The site on this peptidase M1 membrane alanine aminopeptidase domain-containing protein from Chloroflexota poses a problem of mixed chemistry. Its helices present small side chains, nonpolar patches and charged groups close together, with a short strand alongside. A binder has to cover the nonpolar surface while leaving the polar groups either paired or open to water. Every structure here, and every gain, loss or lack of change in affinity, is a computational estimate rather than a measurement.

Target sequence: MTYDLYGPDTGQYGAPVAVMLESVMAHEVAHQWFYNLVGNDQIEQPWLDESLAQFATWQYYADRYGLGAANGFKASLDARWARVENADIKVGQPVSAYTAKEYSAIAYGRGALFFFALRDQMGQEKFDTFMQDYSRQYAWDIATTDGLKSLAEKDCGCDLTKLFSEWIYAK

Starting minibinder, 69 residues: MEELTKEELKDIMNNDPDKFSKLVAEIILKMDIDLIQLFFSVEGNYAVLTLLVMEGGKRRIKVYKIKLK

Each step is compared with the baseline, the best design up to that point. Replaced residues always belong to the binder, and the residues they touch belong to the target.

We begin with Gln37→Glu/Leu51→Met. Gln37, on the binder's first strand, rests against the target's Met20 and Phe73 and hydrogen-bonds to Ser23, while Leu51, on the second strand, only grazes Met20. The pair is expected to leave affinity about the same, so the baseline stands. Glu37 keeps Ser23 and Phe73 but trades Met20 for Val24, and Met51 stays peripheral. The replacements could be individually neutral or could offset each other.

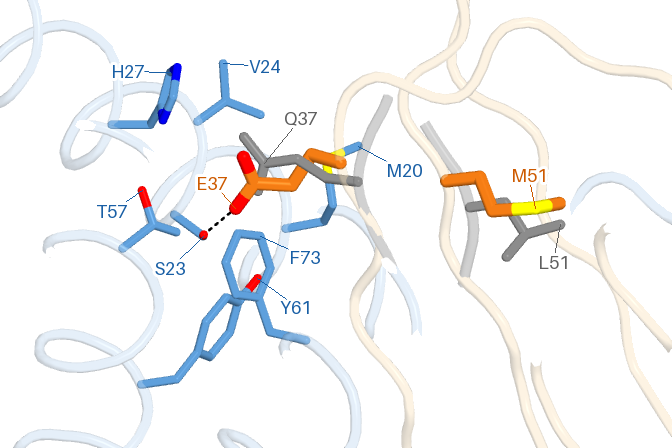
Gln37→Glu/Leu51→Met near the target's Met20, Ser23 and Phe73, with old side chains gray, new ones orange and target residues blue. Each close-up shows one of several predicted models, with close polar atoms joined by dashes; the text counts only contacts that most of the models share.

Next comes Phe39→Met/Lys62→Met. The first-strand Phe39 sits among the target's Pro16, Val19, Tyr61 and Ala69, whereas Lys62, on the third strand, has no stable partner. This combination is expected to reduce affinity and is dropped. The model cannot place the binder reliably, so there are no new contacts to read. A flexible methionine may fill that nonpolar pocket less well than a ring, but the two replacements cannot be separated.

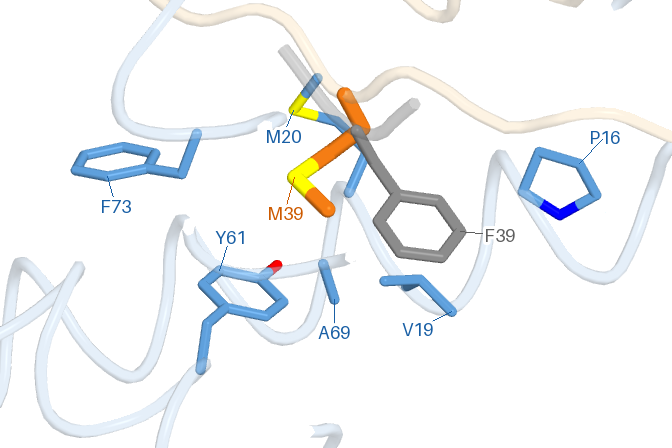
Phe39→Met among the target's Pro16, Val19, Tyr61 and Ala69.

Gln37→Asp/Val63→Ile alters the glutamine beside the target's Met20, Ser23 and Phe73, along with a third-strand valine lying against Tyr6. Together they are expected to enhance affinity, and both enter the baseline. Asp37 retains the glutamine's partners and adds a hydrogen bond to Tyr61, while Ile63 now meets Tyr13. The short carboxylate seems well placed between the serine and tyrosine hydroxyls, although the isoleucine may share the credit.

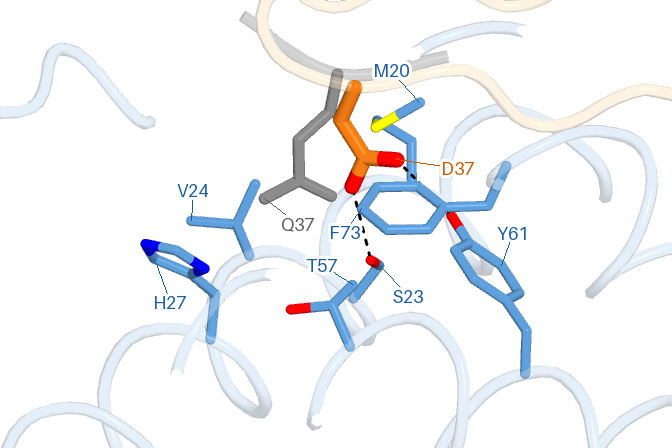
Gln37→Asp with the target's Met20, Ser23, Tyr61 and Phe73.

Ala25→Thr falls in the binder's second helix, where the alanine has no consistent target contact in the current baseline. The expected result is a large enhancement of affinity, and Thr25 is kept. It packs against the target's Ala79. Because alanine protrudes so little from the target helix, a somewhat larger side chain opposite it probably helps close the gap.

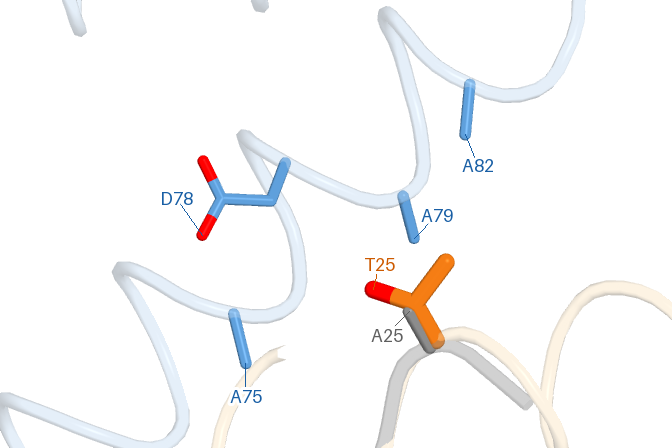
Ala25→Thr facing the target's Ala75, Asp78, Ala79 and Ala82.

Ile36→Val/Phe40→Tyr changes two first-strand residues. Ile36 hydrogen-bonds through its backbone to the target's Arg80, and Phe40 brushes Ala69 and Gly72. Affinity is expected to be greatly reduced, and neither replacement is retained. Val36 makes only glancing contacts, without the Arg80 bond, and Tyr40 finds no steady partner. Elsewhere new contacts form, but the binder's Phe20, Thr25 and Leu38 lose their packing on Gly72, Ala79 and Ser76, respectively. This suggests a shift along the target helix, which either replacement could cause.

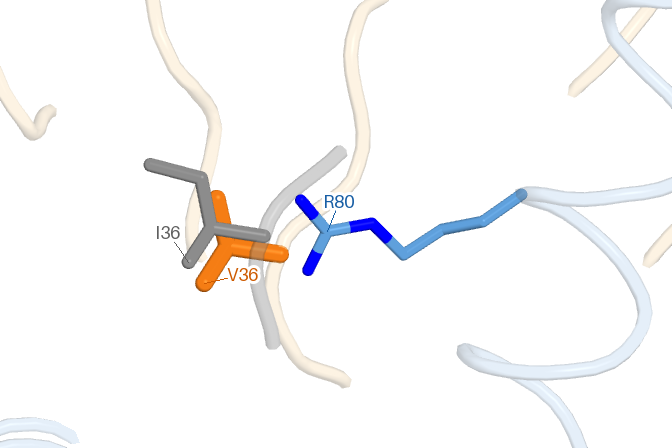
Ile36→Val beside the target's Arg80.

Leu51→Met now appears alone, at the second-strand position that just reaches the target's Met20. It is expected to enhance affinity, so the baseline takes it up. Met51 touches Met20 as lightly as leucine did, and the contacts do not explain the gain.

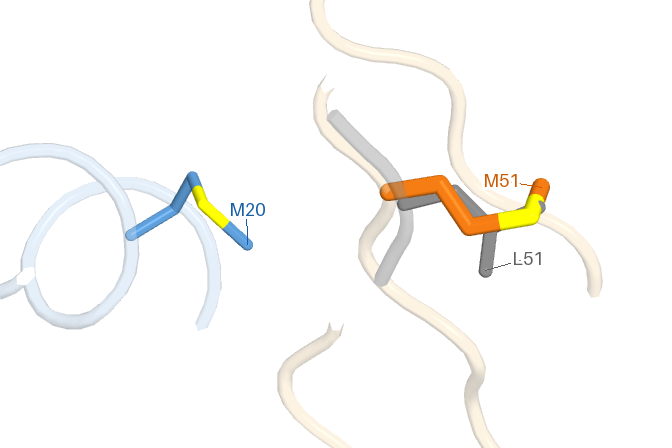
Leu51→Met near the target's Met20.

Phe40→Gln puts a polar amide in place of the ring that skims the target's Ala69 and Gly72. An expected reduction in affinity keeps Phe40 in the baseline. Gln40 hydrogen-bonds to the backbone of Gly68, and the binder picks up some packing elsewhere, but its Met13 leaves Gly68, its Thr25 leaves Ala79 and its Ile36 loses the Arg80 bond. The new hydrogen bond apparently does not repay this rearrangement.

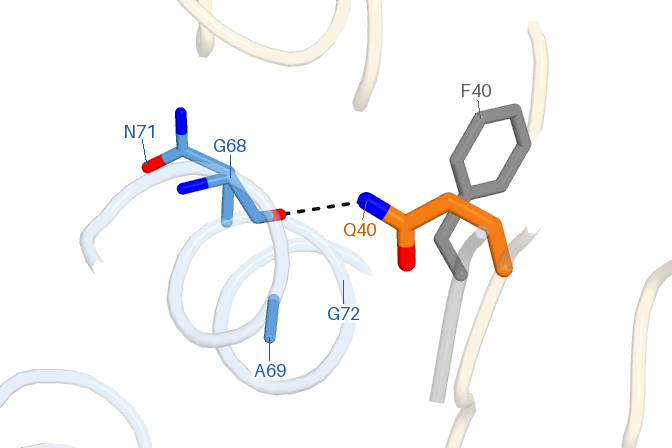
Phe40→Gln alongside the target's Gly68, Ala69, Asn71 and Gly72.

In Asp37→Phe/Leu52→Phe, the aspartate starts out bonded to the target's Ser23 and Tyr61 and packed against Met20 and Phe73, while the second-strand leucine rests on Met20. The two rings are expected to reduce affinity, and the baseline is unchanged. Phe37 spreads over Met20, Ser23, Val24, His27 and Phe73, and Phe52 reaches Met20 and Val24. A phenyl ring cannot take over the carboxylate's hydrogen bonds, which may outweigh the extra packing, though crowding by Phe52 is also possible.

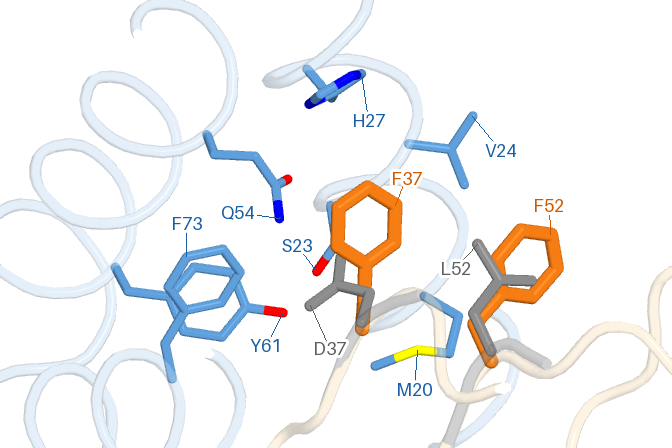
Asp37→Phe/Leu52→Phe around the target's Met20, Ser23, Val24, His27 and Phe73.

Leu35→Ala/Ile36→Gln lies where a binder loop enters the first strand. Leu35 packs on the target's Ser76, and both residues offer backbone hydrogen bonds to Arg80. This pair is expected to enhance affinity and is carried forward. Ala35 makes only light contact, while Gln36 lies against Arg80. The neighboring binder residue Asp34 switches its salt bridge from Arg83 to Arg80 and packs on Arg83, and the binder's Leu52 moves from Met20 to Leu5. A less bulky, more polar segment may settle better around the arginines, but neither replacement is tested alone.

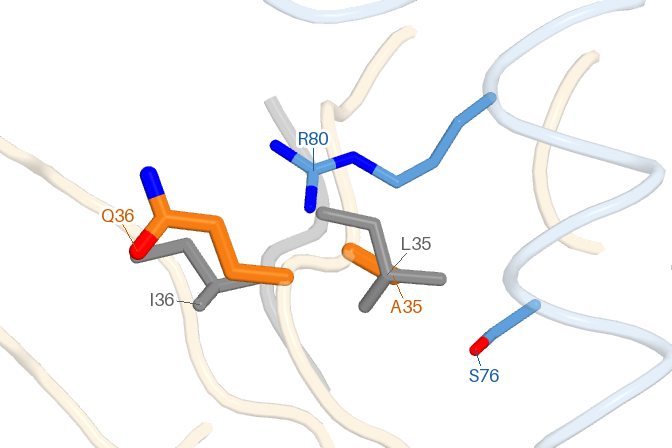
Leu35→Ala/Ile36→Gln next to the target's Ser76 and Arg80.

Lys62→Arg exchanges one positive side chain for another on the third strand, where the lysine now has faint contact with the target's Met1 and Thr2. No appreciable change in affinity is expected, and lysine stays. Arg62 is just as marginal, which may explain the tolerance, although the binder's Arg59 loses a backbone hydrogen bond to Leu5.

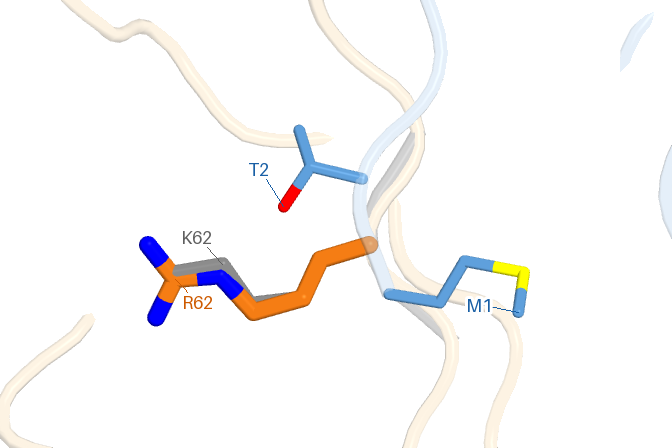
Lys62→Arg by the target's Met1 and Thr2.

Ile63→Met removes a branched side chain from the same strand. In this baseline, Ile63 pairs its backbone with that of the target's Met1 and packs on Tyr3. Expected affinity stays roughly level, so the replacement is not adopted. Met63 instead reaches Leu5, Pro16 and Val17, while the binder's Leu52 and Arg59 let go of Leu5. New nonpolar packing seems to balance the lost strand pairing.

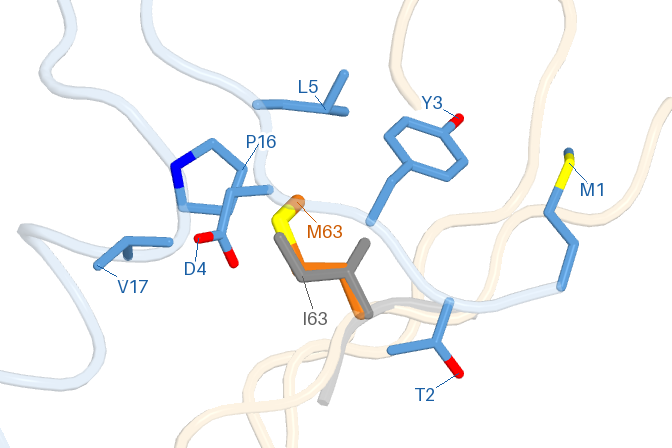
Ile63→Met with the target's Met1, Tyr3, Leu5, Pro16 and Val17.

Asp34→Tyr acts on the loop residue that forms a salt bridge with the target's Arg80, packs on Arg83 and hydrogen-bonds to Ser104. It is expected to reduce affinity sharply and is set aside. Of those partners Tyr34 keeps only Arg83, and the binder's Gln36 also comes off Arg80. New hydrogen bonds appear elsewhere, but they probably cannot make up for a negative charge beside the arginines.

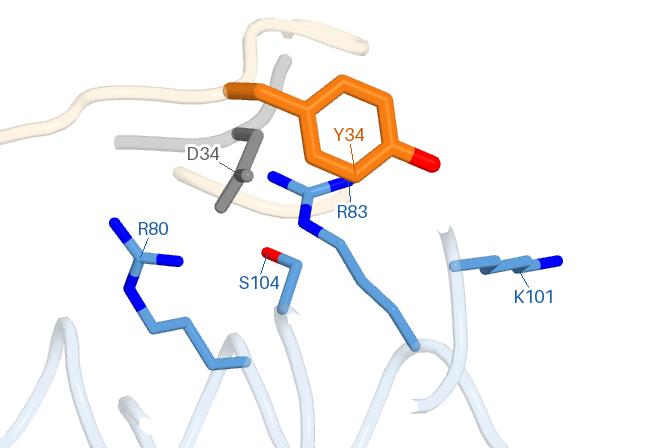
Asp34→Tyr near the target's Arg80, Arg83 and Ser104.

Arg60→Lys concerns a third-strand residue that lies on the target's Thr2 and forms a salt bridge with Asp4. Affinity is expected to be essentially unaffected, and the baseline keeps arginine. Lys60 preserves both interactions, suggesting that either positive group can serve here.

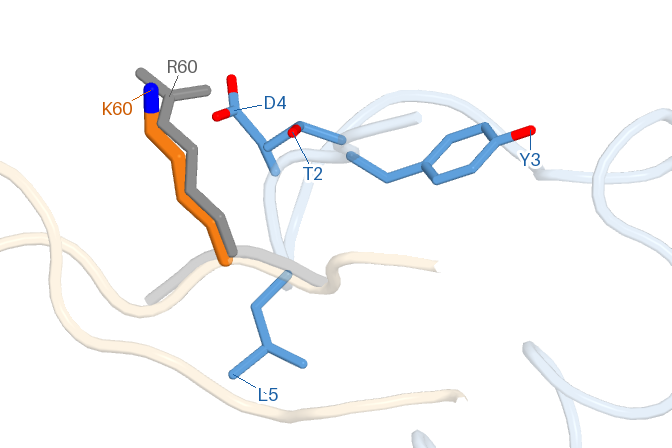
Arg60→Lys across from the target's Thr2 and Asp4.

Val24→Ile adds a carbon to a second-helix side chain resting on the target's Ala75. With little effect on affinity expected, valine remains. Ile24 meets the same alanine and gains no other partner, so the added bulk appears to go unused.

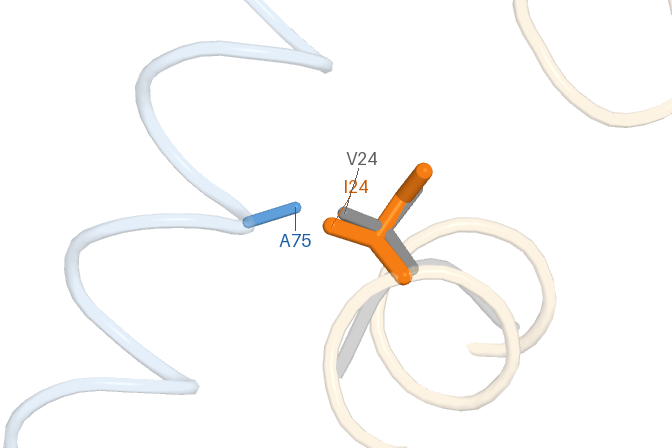
Val24→Ile against the target's Ala75.

Asp37→Glu lengthens the side chain that hydrogen-bonds to the target's Ser23 and Tyr61 and packs among Met20, Tyr61 and Phe73. This is expected to reduce affinity, leaving Asp37 in place. Glu37 holds on to Met20, Ser23 and Phe73 but loses Tyr61 altogether. With the charge unchanged, geometry is the likely cause: glutamate also lacked the Tyr61 bond in the first step, as did the similarly long glutamine.

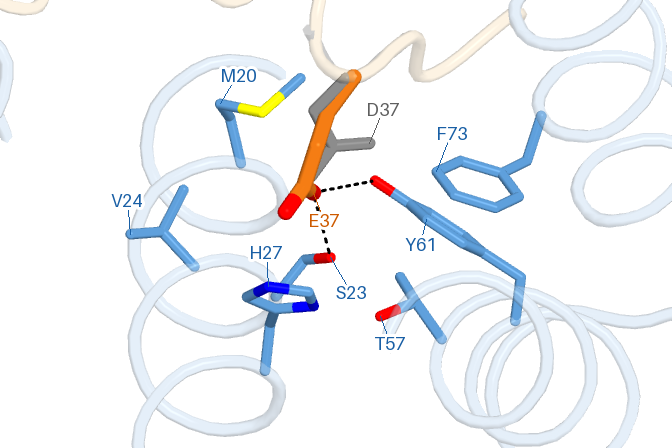
Asp37→Glu among the target's Met20, Ser23, Tyr61 and Phe73.

Asp32→Glu makes the same extension in the binder's loop, where the aspartate forms a salt bridge with the target's Arg83. The expected affinity hardly moves, and the baseline is left as it is. Glu32 has only a weak touch on Arg83, so this particular bridge seems to contribute little.

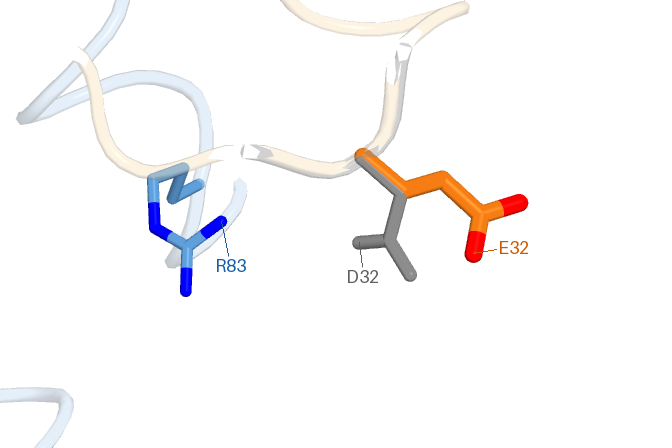
Asp32→Glu beside the target's Arg83.

Leu38→Phe/Met51→Leu enlarges a first-strand residue packed on the target's Gly72 and Ser76, and restores leucine at the edge of Met20. A large reduction in affinity is expected, so both are discarded. No dependable bound arrangement emerges. Leucine at 51 already compared unfavorably with methionine, but earlier designs docked with it, which hints that Phe38 is too bulky to lie so close to the target helix.

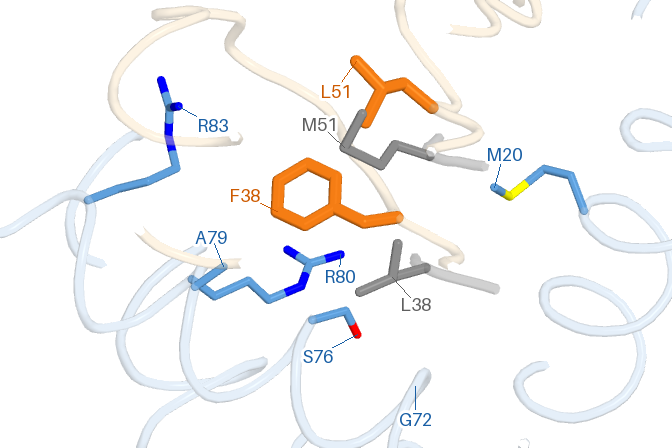
Leu38→Phe/Met51→Leu with the target's Met20, Gly72 and Ser76.

Asp34→Trp brings an indole ring to the loop position that engages the target's Arg80, Arg83 and Ser104. The replacement is expected to reduce affinity greatly, and Asp34 is retained. Trp34 covers Arg80, Arg83, Lys101, Ser104 and Ala105, yet makes neither the salt bridge nor the hydrogen bond. As with tyrosine, ring packing appears to be a poor substitute for a carboxylate on this positive patch.

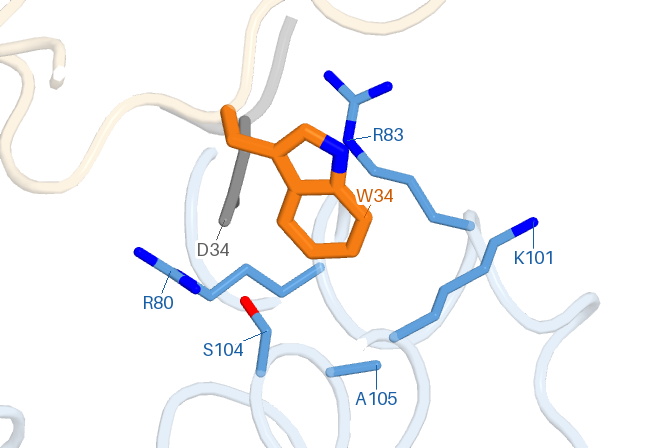
Asp34→Trp with the target's Arg80, Arg83, Lys101, Ser104 and Ala105.

The best design overall is the baseline reached with Leu35→Ala/Ile36→Gln, which also carries Ala25→Thr, Gln37→Asp, Leu51→Met and Val63→Ile. Its interface is modelled with confidence, and it is expected to have much greater affinity than the starting binder.

Final sequence: MEELTKEELKDIMNNDPDKFSKLVTEIILKMDIDAQDLFFSVEGNYAVLTMLVMEGGKRRIKIYKIKLK

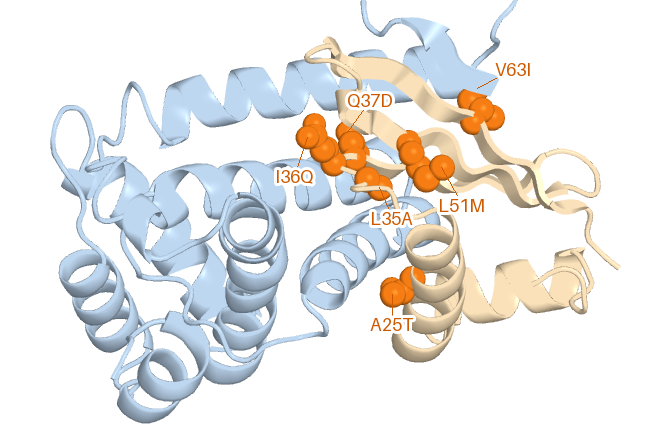
The final complex, with the target pale blue, the binder pale orange and side chains that differ from the start as orange spheres.

For this target, the predictions favor short carboxylates at two binder positions: Asp34 against the target's Arg80, Arg83 and Ser104, and Asp37 between its Ser23 and Tyr61. They favor close, modestly sized packing on the target helix, with Thr25 on Ala79 and Leu38 on Gly72 and Ser76, and keeping the ring of Phe39 in the pocket by Pro16 and Val19. The evidence for 38 and 39 comes from paired replacements, as does that for a small residue at 35 next to a polar one at 36. Methionine is preferred at 51 and phenylalanine at 40, despite their slight contacts.

The binder's third strand pairs with the target's N-terminal segment and accepts conservative changes at 60, 62 and 63, as do positions 24 and 32 elsewhere. The predictions argue against aromatic rings at 34, a longer acid at 37 and glutamine at 40, and more tentatively against rings at 37 or 38. Extra contact area is not expected to help where it displaces a well-placed polar interaction.